User: I'm looking at one face of a DUF4258 domain-containing protein from Actinomycetes, where a strand and its following loop sit beside two helical stretches. An 87-residue minibinder covers that face. Here are the sequences.

Target: MVMDSYLFVEKTYENLATSGIPPLAVTDVLYSTPTVRRHFGSSLQVAGQDRDGAWLAVALVEDDDDDTYTVTGARHLDDDEIDAITRIIEKEER

Starting binder: SSEKEELLKSRKKKFLKAVQSVNPAFIKDALKEIKRDGIDLDEVFEDEKIVRQAKFLVIHAGEDEEYRPYVEIFRKQLEKVKKKRNQ

Here is the predicted structure of the unmutated complex.
């Protein structure tokens, strides 16, 4: 199994500060289970919970190296998004 | 000799990736390996990429308890780097 590498660059930190999301919360989501992961070309989005239970969507872009992703930002999910993600997770766990 | 140089490169690479990931457990493990192998942190922090990433972590996560022991180490090292460069 190949493990993904996640990179935080200066712009990542700036975007997280704008969103009011601490870097630790993003790391929690990226390295936790369950998550919902969706690829759109070189873009990856990961939805999951931090250690306080907050639902986040993390946006990433794949670097030239395989399985290396730069975090571009994160945001809180709204209630409709949380409902949709939770249903996906519950189906996969059944 | 060449084995020591390769070990230093390997530990710097792992440490940089750990800091870039902002993962506290990875940072802890990378620092433990550096200490276990007798590598001087002053030498590790000669790397400009490491210095830049450590600064970002201190600035943006420095008040978070999960990073406290590592941020204290980073602040000390960054002060040494600043003094050397301001000679």
């Amino acid at each position: 199994m190949v493990m993904d590498s996640y990179l935080f660059v200066e712009k990542t930190y700036e975007n997280l500060a704008t969103s009011g999301i601490p870097p630790l919360a993003v790391t929690d989501v990226l390295y936790s289970t369950p998550t919902v992961r969706r690829h759109f070309g070189s873009s990856l989005q990961v939805a999951g919970q931090d250690r306080d239970g907050a639902w986040l969507a993390v946006a990433l872009v794949e670097d030239d190296d395989d399985d290396t992703y730069t975090v571009t930002g994160a945001r809180h999910l709204d209630d409709d998004e949380i409902d949709a993600i939770t249903r996906i997770i519950e189906k996969e766990e059944r | 000799s060449s084995e020591k140089e390769e070990l230093l490169k390997s530990r710097k690479k792992k440490f940089l990736k750990a800091v870039q990931s902002v993962n506290p457990a990875f940072i802890k493990d990378a620092l433990k390996e550096i200490k276990r192998d007798g590598i001087d942190l002053d030498e590790v922090f000669e790397d400009e990429k490491i210095v830049r990433q450590a600064k970002f972590l201190v600035i943006h996560a420095g008040e978070d308890e999960e990073y406290r022991p590592y941020v204290e180490i980073f602040r000390k090292q960054l002060e040494k780097v600043k003094k050397k460069r301001n000679q």

What does the binder meet there?

Expert: A largely greasy and aromatic surface with some charge at its edges. Target Leu7 and Phe8 lie on the strand and loop, Glu10 and Tyr13 on one helix, and Leu24, Thr27 and Tyr31 on another, with Arg51 on a nearby loop. On the binder, helix 1 and the loop after it (Gln20 to Asn23) meet Leu7, Phe8, Tyr13, Thr27 and Tyr31. Phe26 on helix 2 reaches Tyr31, Phe56 and His60 on helix 4 cover Tyr13, and Glu66 and Tyr67 on helix 5 reach Leu24. All structures and binding effects discussed here are computed, judged in silico from how a model rates the interface, and none is measured. The starting binder is the first reference.

User: Take a candidate with Val22 to Gln and Tyr67 to Phe. What is at stake?

Expert: Binder Val22, in the loop after helix 1, rests on target Phe8 and Tyr13, and its backbone hydrogen-bonds to Thr27. Binder Tyr67 lies against target Leu24. The pair is predicted to be strongly damaging, so the reference stays. The model can't place this complex with confidence, which leaves no new contacts to read. Gln is longer and more polar than Val, which may suit the spot beside Phe8 poorly, but the two replacements can't be separated.

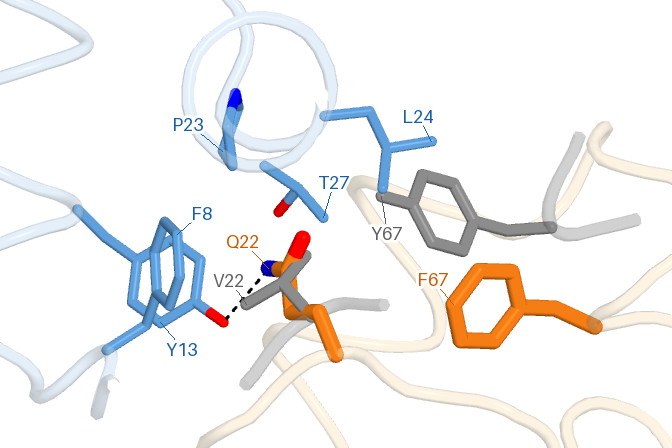
Val22 to Gln and Tyr67 to Phe, with the old side chains in gray, the new ones in orange and target residues, including Phe8, Tyr13, Leu24 and Thr27, in blue. Throughout, dashed lines are the polar contacts of just the one model drawn; some don't hold up in repeat predictions, and the text doesn't count them.

User: And Val22 to Asp with Glu66 to Asp?

Expert: Val22 has the same contacts as before. Binder Glu66, on helix 5, touches target Leu24 and forms a salt bridge with Arg51. In silico this candidate falls far short of the reference, which is kept. Again the predicted pose is too uncertain to interpret. Asp at 22 would put a charge beside aromatic Phe8 and Tyr13, a plausible problem, though the shorter acid at 66 could also contribute.

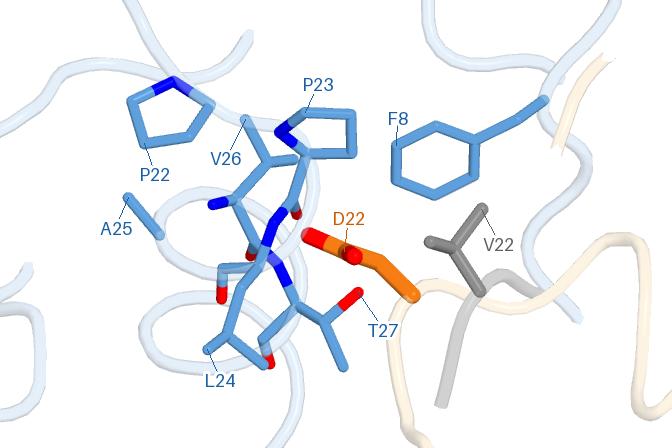
Val22 to Asp, laid onto the earlier design's pose, with target Phe8, Leu24 and Thr27 among the residues drawn.

User: Next, Ser21 to Thr and Leu57 to Glu.

Expert: Binder Ser21, at the end of helix 1, offers a backbone hydrogen bond to target Thr27. Binder Leu57, on helix 4, only grazes Tyr13. This candidate underperforms in silico, by a plain margin rather than a large one, and the reference holds. No trustworthy arrangement emerges for either new side chain. The charge that Glu brings near Tyr13 is one possible cause; the combination doesn't show what Thr21 does alone.

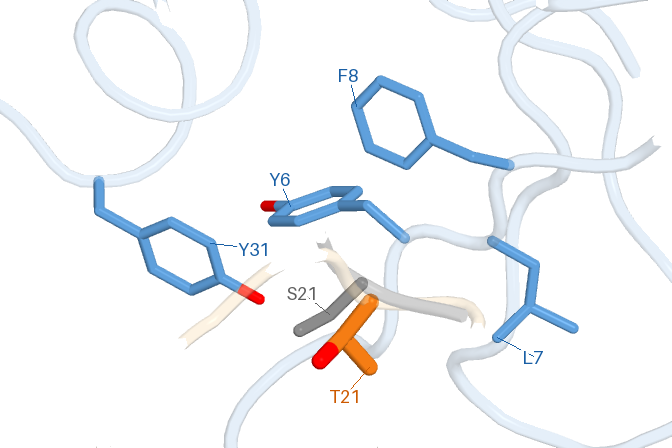
Ser21 to Thr, shown with target Tyr6, Leu7, Phe8 and Tyr31.

User: What about Asn23 to Ile with Leu57 to Val?

Expert: Binder Asn23, in the loop before helix 2, sits against target Thr27 and Tyr31, while Leu57 still just skims Tyr13. The pair is predicted to be severely damaging, and the reference is unchanged. The model doesn't settle on a reliable pose. Ile removes the polar group of Asn, which may matter beside Thr27 and Tyr31, but the smaller Val57 is a second suspect.

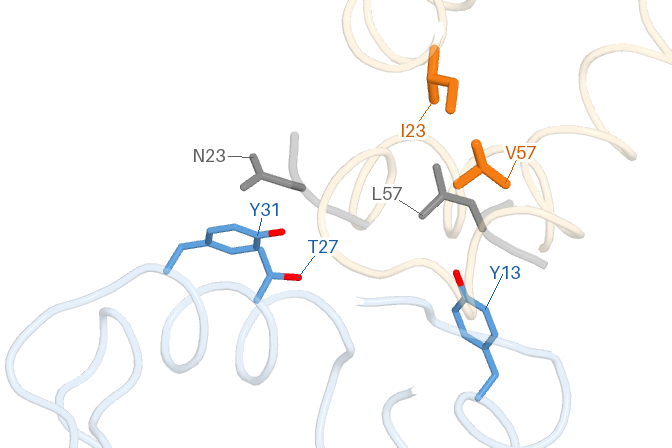
Asn23 to Ile and Leu57 to Val, laid onto the earlier design's pose, with target Tyr13, Thr27 and Tyr31.

User: Now Ser21 to Thr together with Val22 to Thr.

Expert: In the reference, both residues hydrogen-bond to target Thr27 through their backbones, and Val22 also covers Phe8 and Tyr13. This pair is predicted to be advantageous, a clear gain, and becomes the new reference. Thr22 keeps Phe8 and Tyr13 and still hydrogen-bonds to Thr27; Thr21 makes only light contact with its surroundings, including Leu7 and Tyr31. Elsewhere, binder Lys17 gains a hydrogen bond to target Ser5 and the Gln53 side chain one to the backbone of Phe8, while Gln20 leaves Leu7. Thr is close to Val in size, which probably helps it fit at 22, but the gain belongs to the pair.

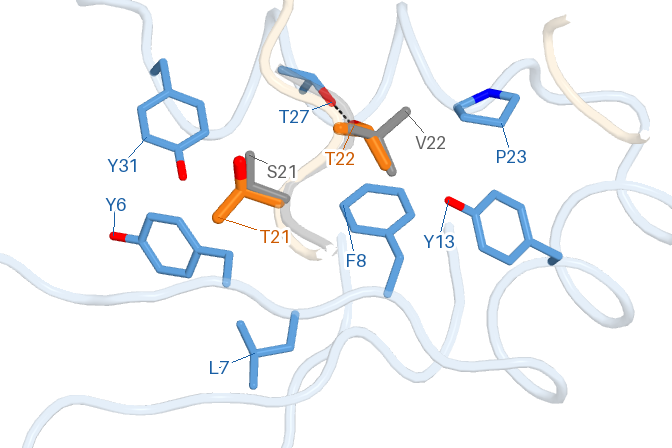
Ser21 to Thr and Val22 to Thr, with target Phe8, Tyr13, Thr27 and Tyr31 among the residues drawn.

User: On that new reference, try Ile59 to Glu and Glu66 to Lys.

Expert: Binder Ile59, on helix 4, has no steady contact with the target. Glu66 touches target Leu24 and pairs with Arg51, so Lys there swaps an attraction for a like charge. Even so, the candidate outperforms the reference by a wide margin in silico and replaces it. Glu59 still has no steady target contact, and Lys66 sits close to Arg51. Binder Lys17 now rests on Leu7 and hydrogen-bonds to Thr68 instead of Ser5, and Gln20 returns to Leu7, while Asn23 loses Thr27 and Pro24 loses Leu24. These contacts don't clearly explain so large a gain, and neither replacement can claim it.

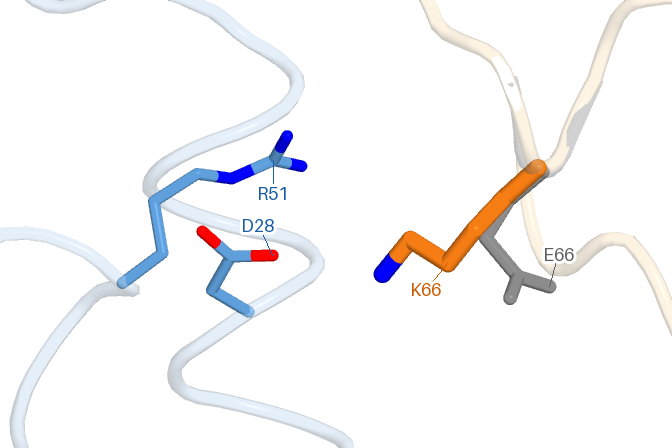
Glu66 to Lys, with the old binder laid onto the new pose and target Asp28 and Arg51 drawn.

User: Next is a single replacement, Ala61 to Tyr.

Expert: Binder Ala61, near the end of helix 4, makes only slight contact with target Leu24. Tyr is predicted to be damaging, to a moderate degree, and the reference is retained. The binder takes up a different pose, in which Tyr61 lies against target Lys11. The likely reason is size: the bulky ring may not fit where Ala did.

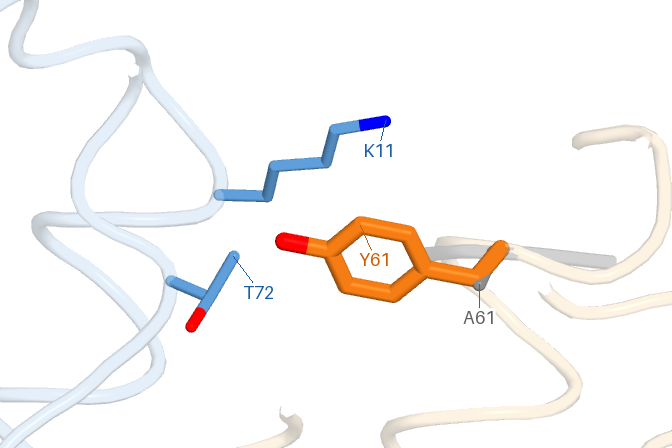
Ala61 to Tyr, with the old binder laid onto the new pose and target Lys11 and Thr72 drawn.

User: And Lys17 to Pro with Gln20 to Leu?

Expert: Both are on helix 1. Lys17 covers target Leu7 and hydrogen-bonds to Thr68; Gln20 also covers Leu7 and shares a backbone-to-backbone hydrogen bond with Phe8. The double replacement does far worse than the reference in silico, so nothing is carried forward. The complex can't be modelled confidently. Proline tends to disrupt helices, a probable liability at 17, while the effect of Leu20 remains hidden.

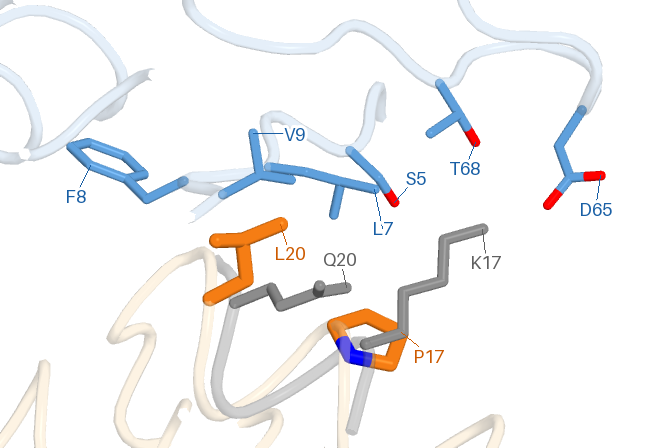
Lys17 to Pro and Gln20 to Leu, laid onto the earlier design's pose, with target Leu7, Phe8 and Thr68 among the residues drawn.

User: Consider Asp64 to Leu and Lys66 to Tyr.

Expert: In the reference, binder Asp64, in the loop before helix 5, touches target Leu24 and forms a salt bridge with Arg51. Lys66 sits near that same Arg51. This candidate is predicted to be heavily damaging, and the reference remains. No dependable pose is available. Leu can't replace the negative charge that Asp64 offers Arg51, which may be the main loss, though Tyr66 changes at the same time.

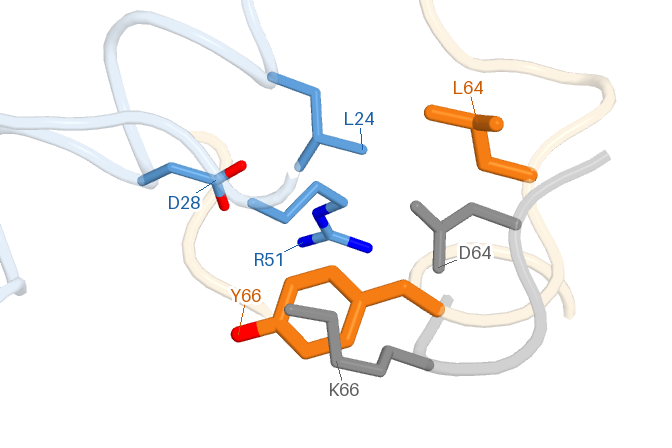
Asp64 to Leu and Lys66 to Tyr, with target Leu24, Asp28 and Arg51.

User: What happens with Asn23 to Gly and Phe26 to Ser?

Expert: Binder Asn23 now rests on target Tyr31, and Phe26, on helix 2, covers Met3 and Tyr31. Together the replacements are predicted to be very damaging, and the reference stands. The model gives no pose firm enough to describe. Both new side chains are much smaller, so lost cover over Tyr31 is a reasonable inference, without telling which loss matters more.

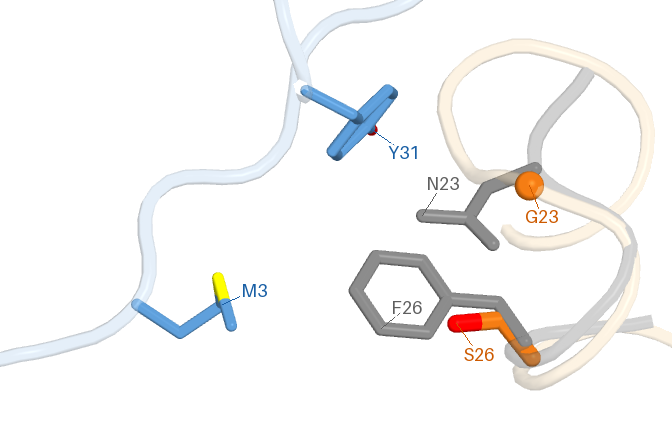
Asn23 to Gly and Phe26 to Ser, laid onto the earlier design's pose, with target Met3 and Tyr31.

User: Now Gln53 to Met on its own.

Expert: Binder Gln53, on helix 4, makes only light contact with target Phe8, Val9, Glu10 and Tyr13. Met outperforms it in silico by a clear margin, and this candidate becomes the reference. Met53 settles more firmly against Val9 and Glu10. A greasy side chain probably suits Val9 better than a polar one, and here the gain does belong to a single replacement.

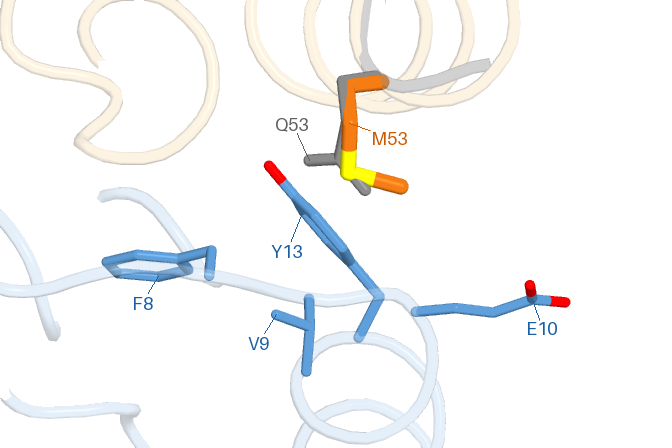
Gln53 to Met, with target Phe8, Val9, Glu10 and Tyr13.

User: With Met53 in place, what about Asp64 to Lys alone?

Expert: Asp64 still touches target Leu24 and pairs with Arg51. Lys is predicted to be strongly damaging, and the reference keeps its place. Lys64 stays on Leu24 but now faces Arg51 with the same charge. Met53 picks up Tyr13, yet Thr22 loses its hydrogen bond to Thr27 and Asn23 loses Tyr31. Replacing attraction with repulsion is the likely cause.

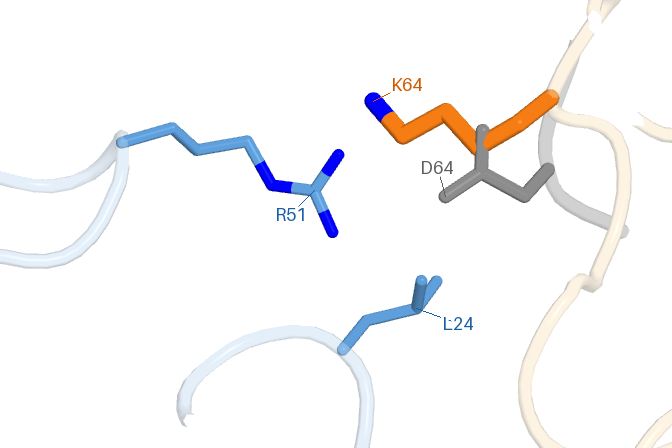
Asp64 to Lys, with target Leu24 and Arg51.

User: And Phe56 to Val with His60 to Leu?

Expert: Both binder residues are on helix 4. Phe56 covers target Glu10 and Tyr13; His60 covers Tyr13 and Pro23. The pair trails the reference badly in silico and is set aside. Val56 keeps Tyr13 but loses Glu10, and Leu60 touches Pro23 and Leu24 rather than Tyr13. Lys17 gains a salt bridge with target Asp65, but Gln20 loses Leu7, Thr22 its bond to Thr27, and Asn23 its contact with Tyr31. The smaller, non-aromatic Val may cover Tyr13 less well, though this pair alone can't separate 56 from 60.

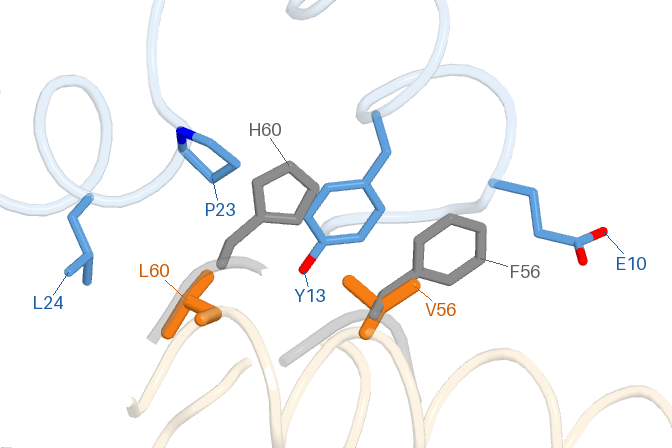
Phe56 to Val and His60 to Leu, with target Glu10, Tyr13, Pro23 and Leu24.

User: Does Phe26 to Met change much?

Expert: Phe26 rests on target Tyr31 in the reference. Met is predicted to be tolerated: the candidate performs about as well, without displacing the reference. Met26 has no steady contact with the target, so the aromatic contact at 26 appears dispensable in the model. The contacts don't show what makes up for its loss.

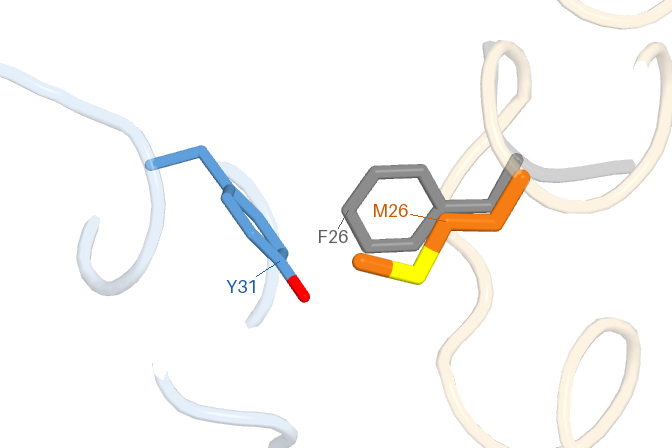
Phe26 to Met, with target Tyr31.

User: And His60 to Ile by itself?

Expert: His60 covers target Tyr13 and Pro23. Ile comes out roughly level with it in silico, so the reference isn't replaced. Ile60 keeps both contacts and adds Leu24. A mid-sized greasy side chain seems an adequate substitute here.

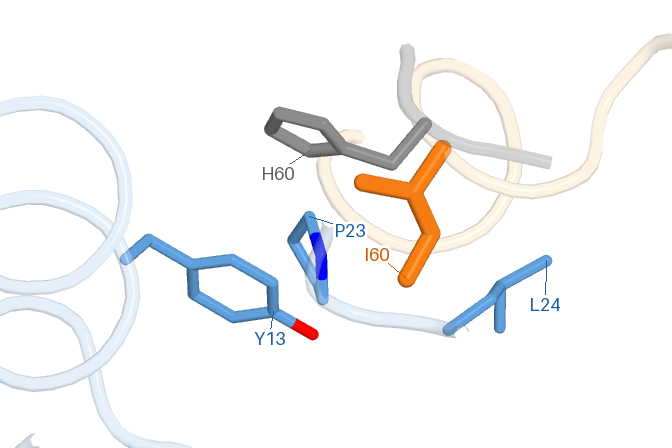
His60 to Ile, with target Tyr13, Pro23 and Leu24.

User: Try Leu57 to Lys and Ala61 to Val.

Expert: Leu57 brushes target Tyr13, and Ala61 brushes Leu24. The pair underperforms in silico to a moderate extent, leaving the reference in force. Lys57 still only brushes Tyr13, Val61 has no steady contact, and the binder shifts. Gln20 trades Leu7 for Val9; Thr22 swaps its bond to Thr27 for bonds to Tyr6 and Tyr31; Asn23 leaves Tyr31. Added bulk at 61 could contribute to the shift, but so could the charge at 57.

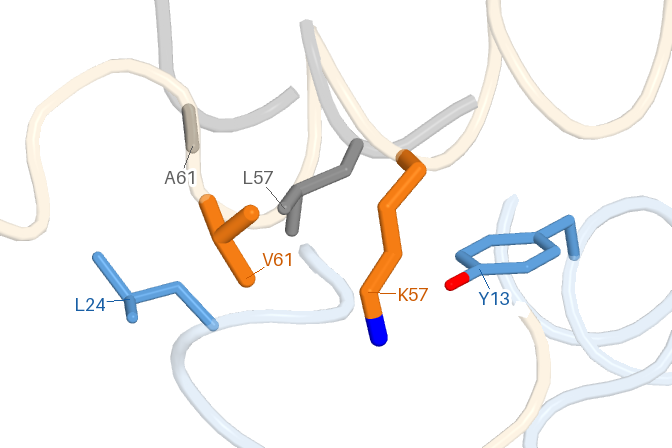
Leu57 to Lys and Ala61 to Val, with target Tyr13 and Leu24.

User: Lys17 to Asn and Ala61 to Phe?

Expert: Binder Lys17 lies on target Leu7, and Ala61 lightly touches Leu24. Together these replacements are predicted to be profoundly damaging, and the reference is kept. The resulting pose is too doubtful to read. Asn is shorter than Lys and Phe far larger than Ala, so either change in size could be responsible.

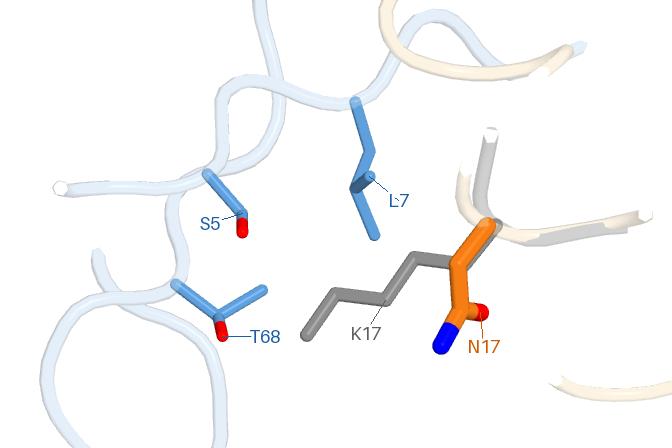
Lys17 to Asn, laid onto the earlier design's pose, with target Ser5, Leu7 and Thr68.

User: And Asn23 to Met with His60 to Trp?

Expert: Asn23 rests on target Tyr31, and His60 on Tyr13 and Pro23. The candidate falls well below the reference in silico and isn't adopted. Met23 keeps Tyr31, and Trp60 even adds Leu24 and a hydrogen bond to Tyr13. However, Thr22 loses its bond to Thr27, and Asp64 and Tyr67 both leave Leu24. Trp's bulk may disturb its neighbors, though Met23 could share the blame.

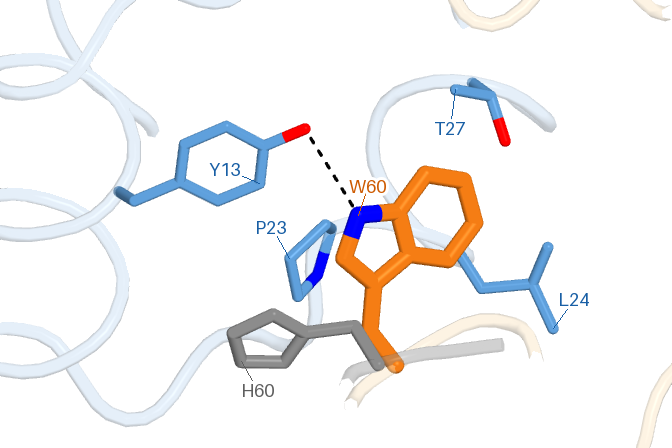
His60 to Trp, with target Tyr13, Pro23, Leu24 and Thr27.

User: Which design ends up best overall?

Expert: The reference carrying Thr21, Thr22, Met53, Glu59 and Lys66, which is predicted to be far better than the starting binder.

Final binder: SSEKEELLKSRKKKFLKAVQTTNPAFIKDALKEIKRDGIDLDEVFEDEKIVRMAKFLVEHAGEDEKYRPYVEIFRKQLEKVKKKRNQ

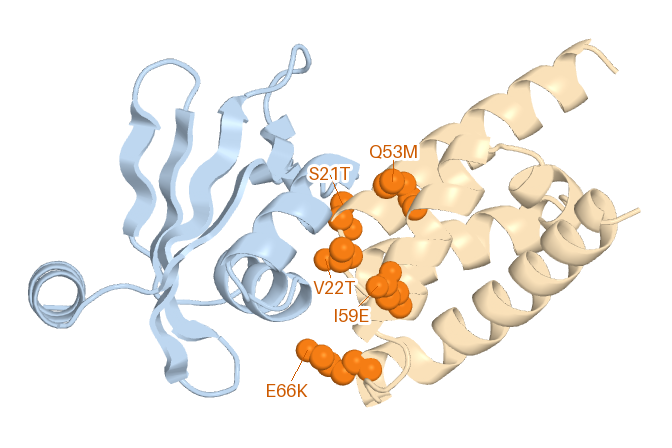
The whole final complex, with the target in pale blue, the binder in pale orange and the side chains that differ from the start as orange spheres.

User: So what does this target want from a binder?

Expert: The predictions favor a greasy, well-fitted center with a negative charge at one edge. On helix 4, Met53 suits Val9 and Glu10, and Phe56 covers Glu10 and Tyr13; the one smaller replacement at 56 did badly, but alongside another change. Position 60 accepts His or Ile over Tyr13 and Pro23, while Leu and Trp appeared only in poor pairs. Ala61 is best kept small: Tyr alone did worse, and Val and Phe belonged to losing pairs.

At the loop before helix 5, Asp64 is the clearest charge requirement, since Lys alone was strongly damaging near Arg51. Lys66 is acceptable close to that arginine in the best design, but its own contribution is unknown because it arrived with Glu59.

Around helix 1 and its loop, the model favors Lys17 and Gln20 near Leu7, Thr22 against Phe8 and Thr27, and Asn23 beside Tyr31. Avoid proline at 17, and be wary of Gln or Asp at 22 and of Ile, Gly or Met at 23, though every one of those was tested with a partner. Phe26 is more negotiable, since Met alone was tolerated. Leu57 is worth keeping too: Glu, Val and Lys all featured in losing pairs, so the warning is consistent but not isolated.